# A nanobody against an HTH hxlR-type domain-containing protein

Our starting design was a nanobody that sat across a helix and a neighbouring strand of its target, an HTH hxlR-type domain-containing protein, using all three CDR loops and part of its framework. Every structure and binding verdict here was predicted by computation, and none was measured.

The target: MSRKNTCTAEEAAGREVCTVLDVLGRVSGKWSLGVLSETTRGPVRFAELERSLNGISRRILTLTLRQLEENGLLIRTVYPTVPPKVEYTATDEARELYAQLTGLTTWAARHATATTQTDPLSDSAHDRPDMTR

The starting nanobody: EVQLVESGGGVVQPGGSLRLSCAASGFILGKNPNYWYRQAAGIERELIASINRRGRTHYVDSVKGRFTISRDNSENTMYLQMNSLRAEDTGLYYCAALGDDEFDDDGLDYWGQGTLVTVSS

Predicted starting complex, target first:
Amino acid sequence: MSRKNTCTAEEAAGREVCTVLDVLGRVSGKWSLGVLSETTRGPVRFAELERSLNGISRRILTLTLRQLEENGLLIRTVYPTVPPKVEYTATDEARELYAQLTGLTTWAARHATATTQTDPLSDSAHDRPDMTR
Amino acid sequence: EVQLVESGGGVVQPGGSLRLSCAASGFILGKNPNYWYRQAAGIERELIASINRRGRTHYVDSVKGRFTISRDNSENTMYLQMNSLRAEDTGLYYCAALGDDEFDDDGLDYWGQGTLVTVSS
Repeated sequence: MSRKNTCTAEEAAGREVCTVLDVLGRVSGKWSLGVLSETTRGPVRFAELERSLNGISRRILTLTLRQLEENGLLIRTVYPTVPPKVEYTATDEARELYAQLTGLTTWAARHATATTQTDPLSDSAHDRPDMTR
Repeated sequence: EVQLVESGGGVVQPGGSLRLSCAASGFILGKNPNYWYRQAAGIERELIASINRRGRTHYVDSVKGRFTISRDNSENTMYLQMNSLRAEDTGLYYCAALGDDEFDDDGLDYWGQGTLVTVSS
């Protein structure tokens, strides 16, 4: 019962927006960026991902891997040994996408207003990491 | 009974073309990813091409631009079109499929017996 992320005719006037929405839908899961981060560094196994993505359940990791593979961002490679060895790697498309997404992370960090260095008004009234007595 | 049956292998000259087929029975190919593997003498089987449920394809560098994987869901059959064949493409070609199980470390559920491709002058 997954809903298709297709643009309507009215949204076609902003064709660049429809393309971006399609891309975001392909990496929309909470854990998708974490998996992409690990797999762009090189081949990884399921257990390595499970350890690296602290707090993920096996079921959610399986669904995340399946979604990414279906969307062309991940390759599941089986080496037919006994027992089989299975590795996950990012596709070239995923490496390109991940590079663009890390730019978004940089942008988000610039616009995340922590109260540490914001100007005037209310800044020093918020927090108590350096408690006044 | 679940089966994958490859066909289309044979002897061909360098620069030639060959089309392999992989017919499935007992399950639906297009529900999960499908794969072509190759095994040259004295070497482990290697993945060379894959096609996923949505029809997206991936290739290893050594075959990129020369081989094309495709699937005809109405015939429950997968294909590998091999063009510009080279001597190093000689080997046993296997199709493989992931069954209905989830993605995990269990490998691939179904393998064919292989079809031999010989590229020789």

With each chain numbered sequentially, the nanobody's CDR2 lay against target Glu69, Glu70 and Asn71 at the end of the helix. In CDR3, Phe103 nestled among target Leu65, Arg66, Glu69, Arg76 and Tyr88. From the framework, Tyr37 hydrogen-bonded to the backbone of target Val78, while Leu47 and Arg45 rested on target Thr77 and Pro80.

## CDR2 and the CDR3 phenylalanine

The first mutant changed arginine 54 to asparagine and phenylalanine 103 to leucine, and by the model it was far less likely to bind. Arg54 had leaned on target Glu70 and hydrogen-bonded to Asn71, while Phe103 had bridged helix and strands. Smaller side chains may have fallen short, but no reliable pose emerged to show it.

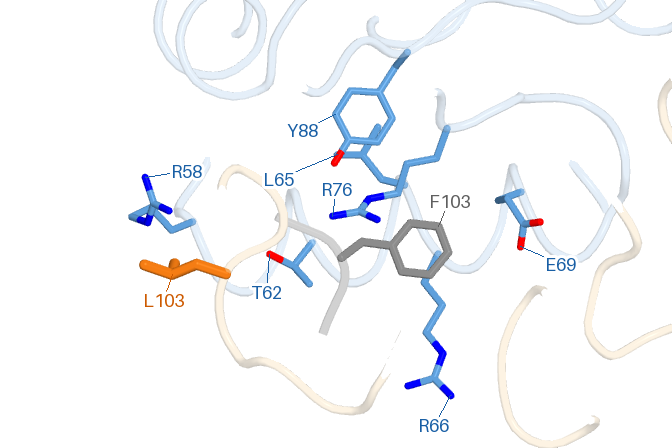
Phenylalanine 103 (old, gray) to leucine (new, orange), among target residues (blue) including Leu65, Arg66 and Tyr88. Throughout, dashed lines are the polar contacts of just the one model drawn; a bond that most other predictions lack is treated as absent in the text.

Changing arginine 53 to tyrosine and phenylalanine 103 to lysine also made predicted binding much less likely. Arg53 had formed a salt bridge with target Glu70, which tyrosine could not supply. The mutant's placement was uncertain, though lysine would plausibly have been repelled by target Arg66 and Arg76.

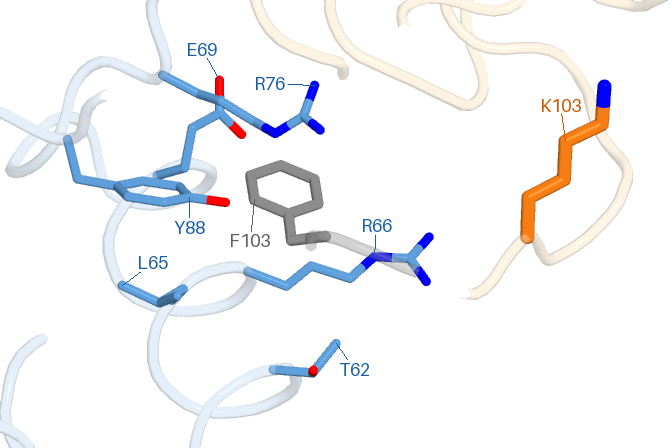
Phenylalanine 103 to lysine, with target Arg66, Glu69 and Arg76.

Within CDR2, asparagine 52 to histidine came with histidine 58 to tryptophan, and the model rated binding far less likely. Asn52 had hydrogen-bonded to the backbone of target Glu69 and Glu70, and the binder's His58 had touched target Ile75 and Thr91. No dependable arrangement remained, perhaps because both replacements were bulkier.

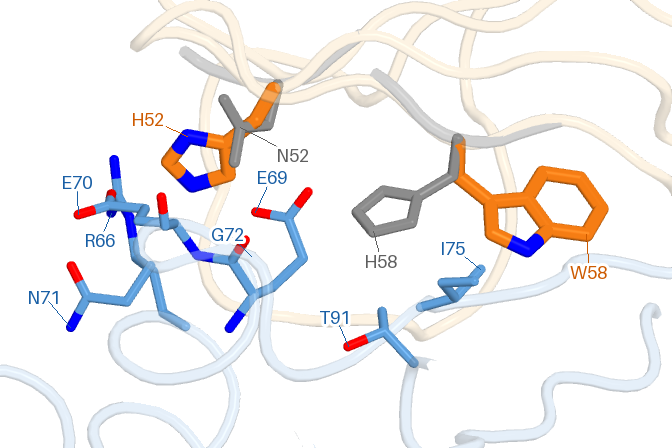
Asparagine 52 to histidine and histidine 58 to tryptophan, with target Glu69, Glu70 and Ile75.

Next came tyrosine 35 to tryptophan in CDR1 and phenylalanine 103 to tyrosine, a pair much less likely to bind in the model. Tyr35 had only grazed target Arg76, which Phe103 also contacted. Enlarging both may have crowded that spot, but the new contacts could not be established.

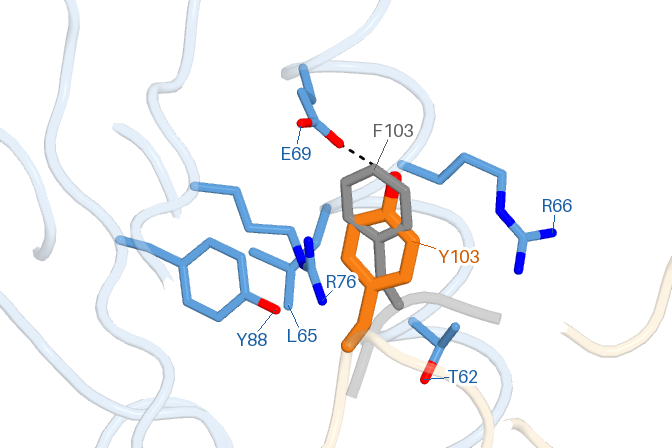
Phenylalanine 103 to tyrosine, with target Leu65, Glu69 and Arg76.

## CDR1 and the end of the target helix

With proline 33 to tyrosine and arginine 56 to glutamate, the computed likelihood of binding fell sharply. Pro33 in CDR1 had rested on target Glu69. Arg56 in CDR2 had touched target Asn71 and paired with Glu93, close to the like charge of Arg26. Either the large ring or the reversed charge might explain why the mutant found no convincing position.

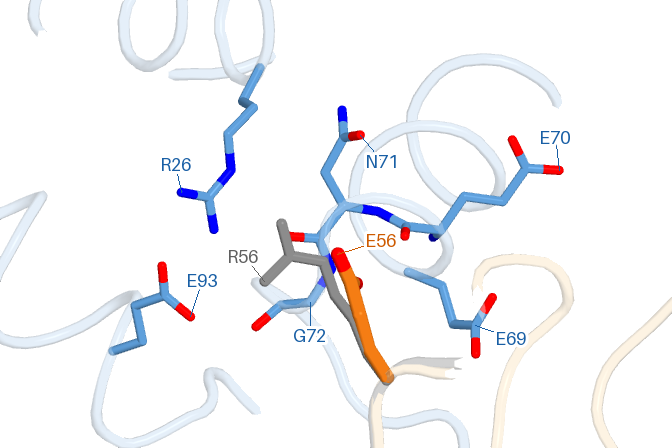
Arginine 56 to glutamate, with target Arg26, Asn71 and Glu93.

At the same positions, proline 33 to valine and arginine 56 to phenylalanine gave a mutant more likely to bind, by the model. Val33 only brushed target Glu69, while Phe56 lay across target Glu70, Asn71 and Gly72. Broad packing and relief from the repulsion of target Arg26 may have outweighed the lost salt bridge, though neither substitution was tested alone. In CDR3, Asp101 gained a backbone hydrogen bond to target Arg66, and Asp106 a salt bridge to target Arg58. This replaced the start as the working design.

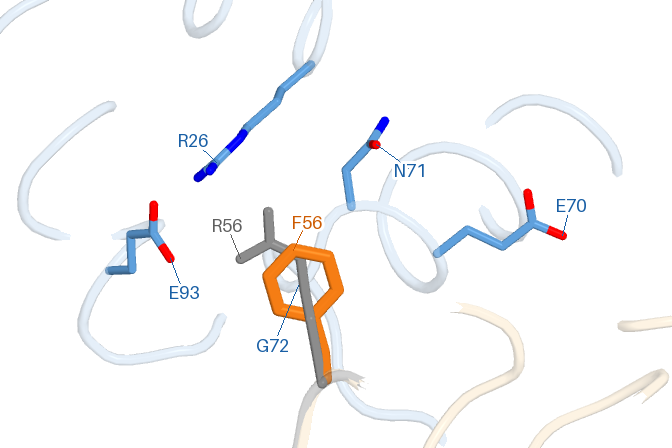
Arginine 56 to phenylalanine, with target Glu70, Asn71 and Gly72.

From there, valine 33 to isoleucine and aspartate 101 to proline left binding far less likely in the prediction. Ile33 reached both target Glu69 and Glu70, and Pro101 pressed against target Arg66 in place of the hydrogen bond. The nanobody shifted, making new contacts but breaking the bonds from its Tyr35 and Asn52 to the target backbone at Arg76 and Glu69. The extra packing apparently did not repay those losses.

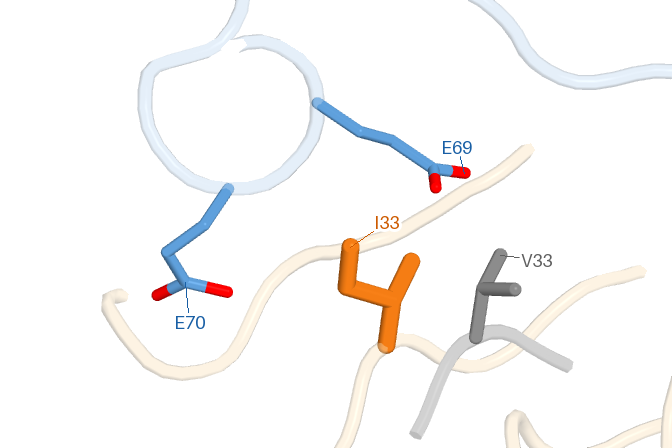
Valine 33 to isoleucine, beside target Glu69 and Glu70.

## The loops around target Glu70 and Arg76

The model judged phenylalanine 103 to arginine with glycine 107 to tyrosine much less likely to bind. Phe103 had packed between target Arg66 and Arg76, probably a poor place for another positive charge. Gly107 had just skimmed Arg76 and may have offered little room for a ring. Without a trustworthy pose, both ideas stayed inferences.

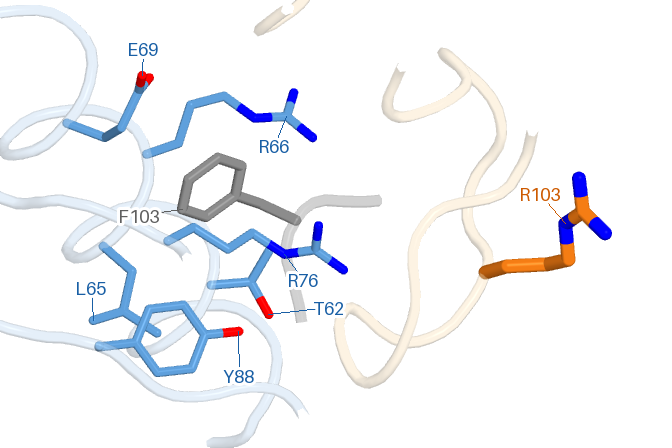
Phenylalanine 103 to arginine, with target Arg66, Arg76 and Tyr88.

Back in CDR2, arginine 53 to serine and phenylalanine 56 to proline greatly lowered the modelled chance of binding. Serine could not keep the salt bridge to target Glu70, and proline removed the flat ring covering target Glu70 through Gly72. Proline may also have bent the loop, although the complex was too uncertain to tell.

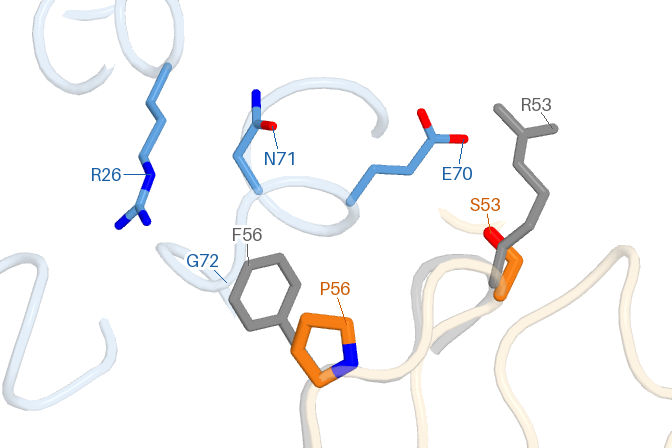
Arginine 53 to serine and phenylalanine 56 to proline, with target Glu70, Asn71 and Gly72.

A mutant carrying asparagine 52 to tyrosine and leucine 98 to glutamine was predicted to be far less likely to bind. It gave up the small amide bonded to the backbone of target Glu69 and Glu70, along with a hydrophobic CDR3 side chain against target Arg76. No clear pose survived. As with histidine earlier, a ring at 52 may have been too large.

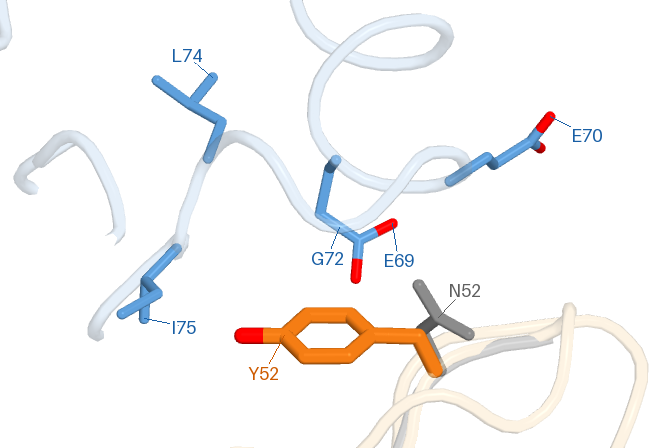
Asparagine 52 to tyrosine, with target Glu69, Glu70 and Gly72.

Arginine 53 to lysine, paired with histidine 58 to valine, made binding much less likely by the model. The original residues had paired with target Glu70 and touched target Ile75, respectively, and their replacements could not be placed reliably. Lysine kept the charge, so arginine's reach, histidine's shape or both presumably mattered.

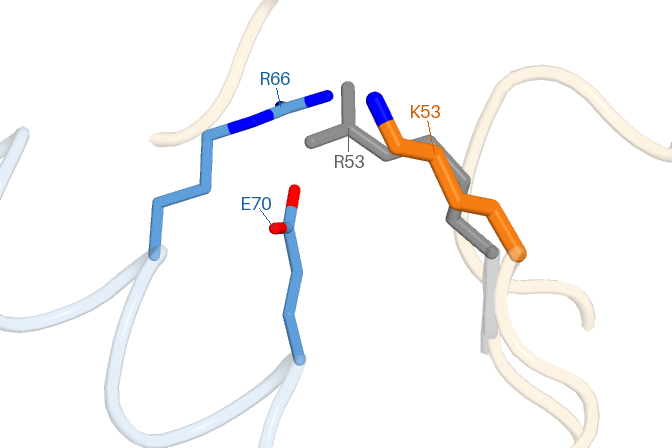
Arginine 53 to lysine, with target Arg66 and Glu70.

For phenylalanine 103 to tyrosine with glycine 107 to valine, the model's verdict was less likely to bind. Tyr103 stayed in the pocket, adding contact with target Thr62 and a hydrogen bond to Glu69, and Val107 met target Pro84. However, the binder's Asp104 lost its backbone bond to target Arg76, and Asp105 left target Phe46. Tyrosine could therefore fit, but this pair seemed to unsettle the neighbouring loop residues.

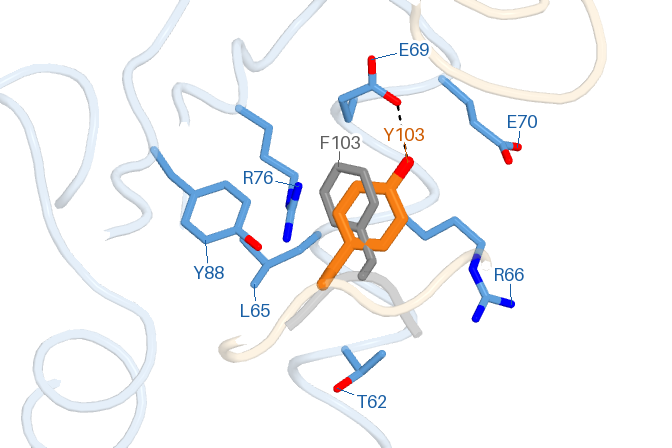
Phenylalanine 103 to tyrosine, with target Thr62, Glu69 and Tyr88.

## The acidic stretch of CDR3

Changing aspartate 104 to proline and aspartate 105 to glutamate made the nanobody more likely to bind, according to the model. Both aspartates had touched target Phe46, with Asp104 also pairing with target Arg58. Now the longer Glu105 did both jobs, while Pro104 kept the backbone bond to target Arg76 and packed against it. The binder's Asp106 lost its bridge to Arg58, but Asp101 gained one to target Arg66. Proline may have steadied the loop, and both substitutions entered the working design.

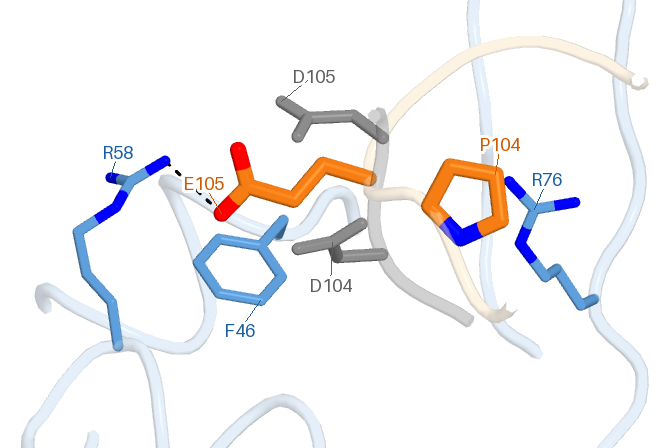
Aspartate 104 to proline and aspartate 105 to glutamate, with target Phe46, Arg58 and Arg76.

Then came arginine 53 to histidine and glutamate 105 to glutamine, and predicted binding became far less likely. Arg53 had only lightly touched target Glu70 in this working design, whereas Glu105 had held target Phe46 and Arg58. Neutralizing that salt bridge was a plausible cause, but with two substitutions and no secure pose, the blame could not be assigned.

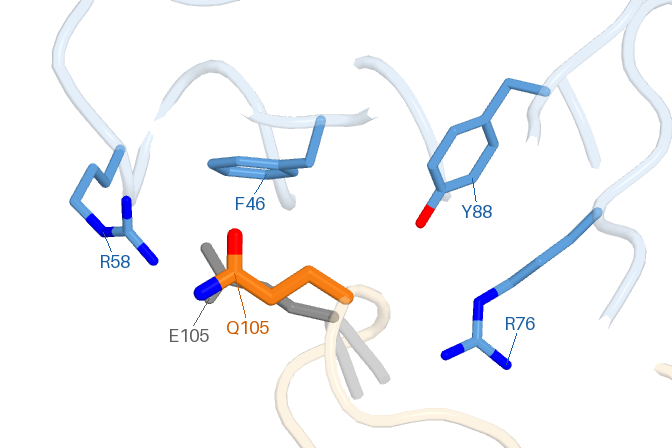
Glutamate 105 to glutamine, with target Phe46 and Arg58.

Aspartate 106 to isoleucine with leucine 108 to valine was less likely to bind, by the model. Asp106 had scarcely reached target Arg76 and Val86, and Ile106 gained a backbone bond to Arg76. The shorter Val108, however, lost leucine's hold on target Val78, a hydrophobic contact that may have been worth more.

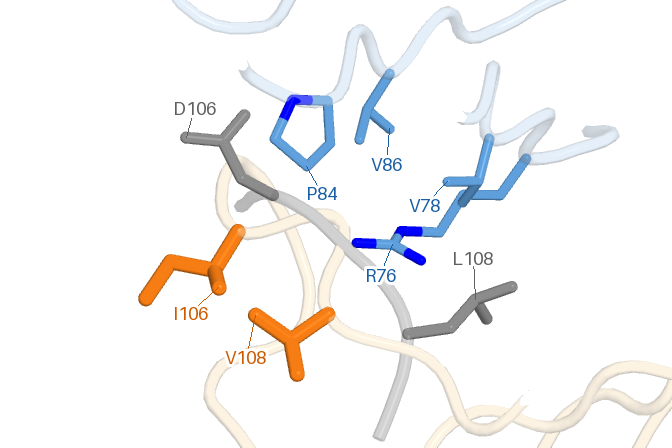
Aspartate 106 to isoleucine and leucine 108 to valine, with target Arg76, Val78 and Val86.

With glycine 99 to proline and aspartate 100 to glutamate, the model found binding more likely. Neither position had a lasting target contact before or after. Elsewhere, the binder's Trp111 moved from target Pro80 to Val78, Tyr35 lost its bond to the backbone of target Arg76, and Phe103 drew away from target Tyr88. These contacts did not explain the gain, though proline may have stiffened CDR3. Both substitutions were kept.

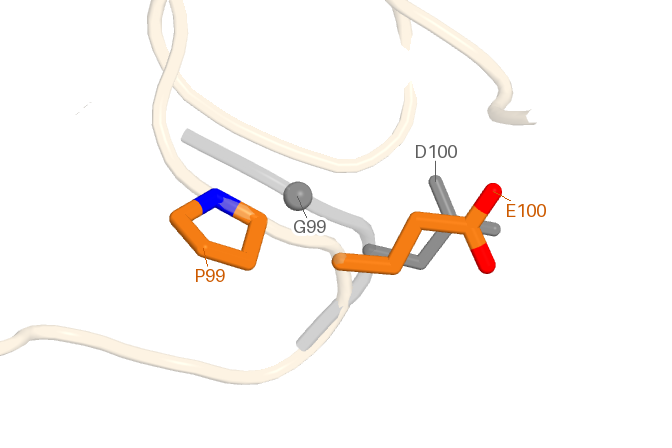
Glycine 99 to proline and aspartate 100 to glutamate, with no target residue near enough to draw.

## The interface as a whole

That mutant was the best overall, with a confidently predicted interface, and by the model it was far more likely to bind than the start. It carried Val33, Phe56, Pro99, Glu100, Pro104 and Glu105.

The final nanobody: EVQLVESGGGVVQPGGSLRLSCAASGFILGKNVNYWYRQAAGIERELIASINRRGFTHYVDSVKGRFTISRDNSENTMYLQMNSLRAEDTGLYYCAALPEDEFPEDGLDYWGQGTLVTVSS

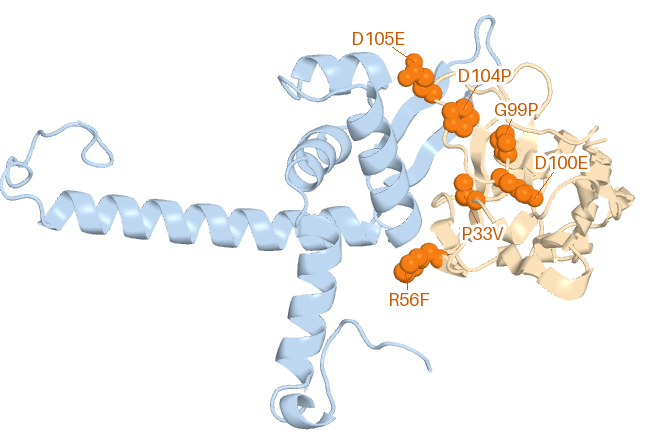
The final complex, with the target pale blue, the nanobody pale orange and the substituted side chains as orange spheres.

So what did this target want? Since substitutions always came in pairs, the answer for any one position remained an inference. At the end of the helix, the predictions favored a compact Asn52 bonding to the target backbone, arginines at 53 and 54 reaching target Glu70 and Asn71, and an aromatic face at 56, with a modest valine at 33. Along the strand, the favored design kept its His58, Leu47 and Tyr37 against target Ile75, Thr77 and Val78.

In CDR3, the predictions favored phenylalanine at 103, leucine at 98 against target Arg76, and acids at 101 and 105 facing target Arg66 and Arg58. Proline accompanied gains at 99 and 104 but losses at 56 and 101. The predictions argued against rings at 52, positive charge at 103, and new packing bought at the cost of existing backbone hydrogen bonds.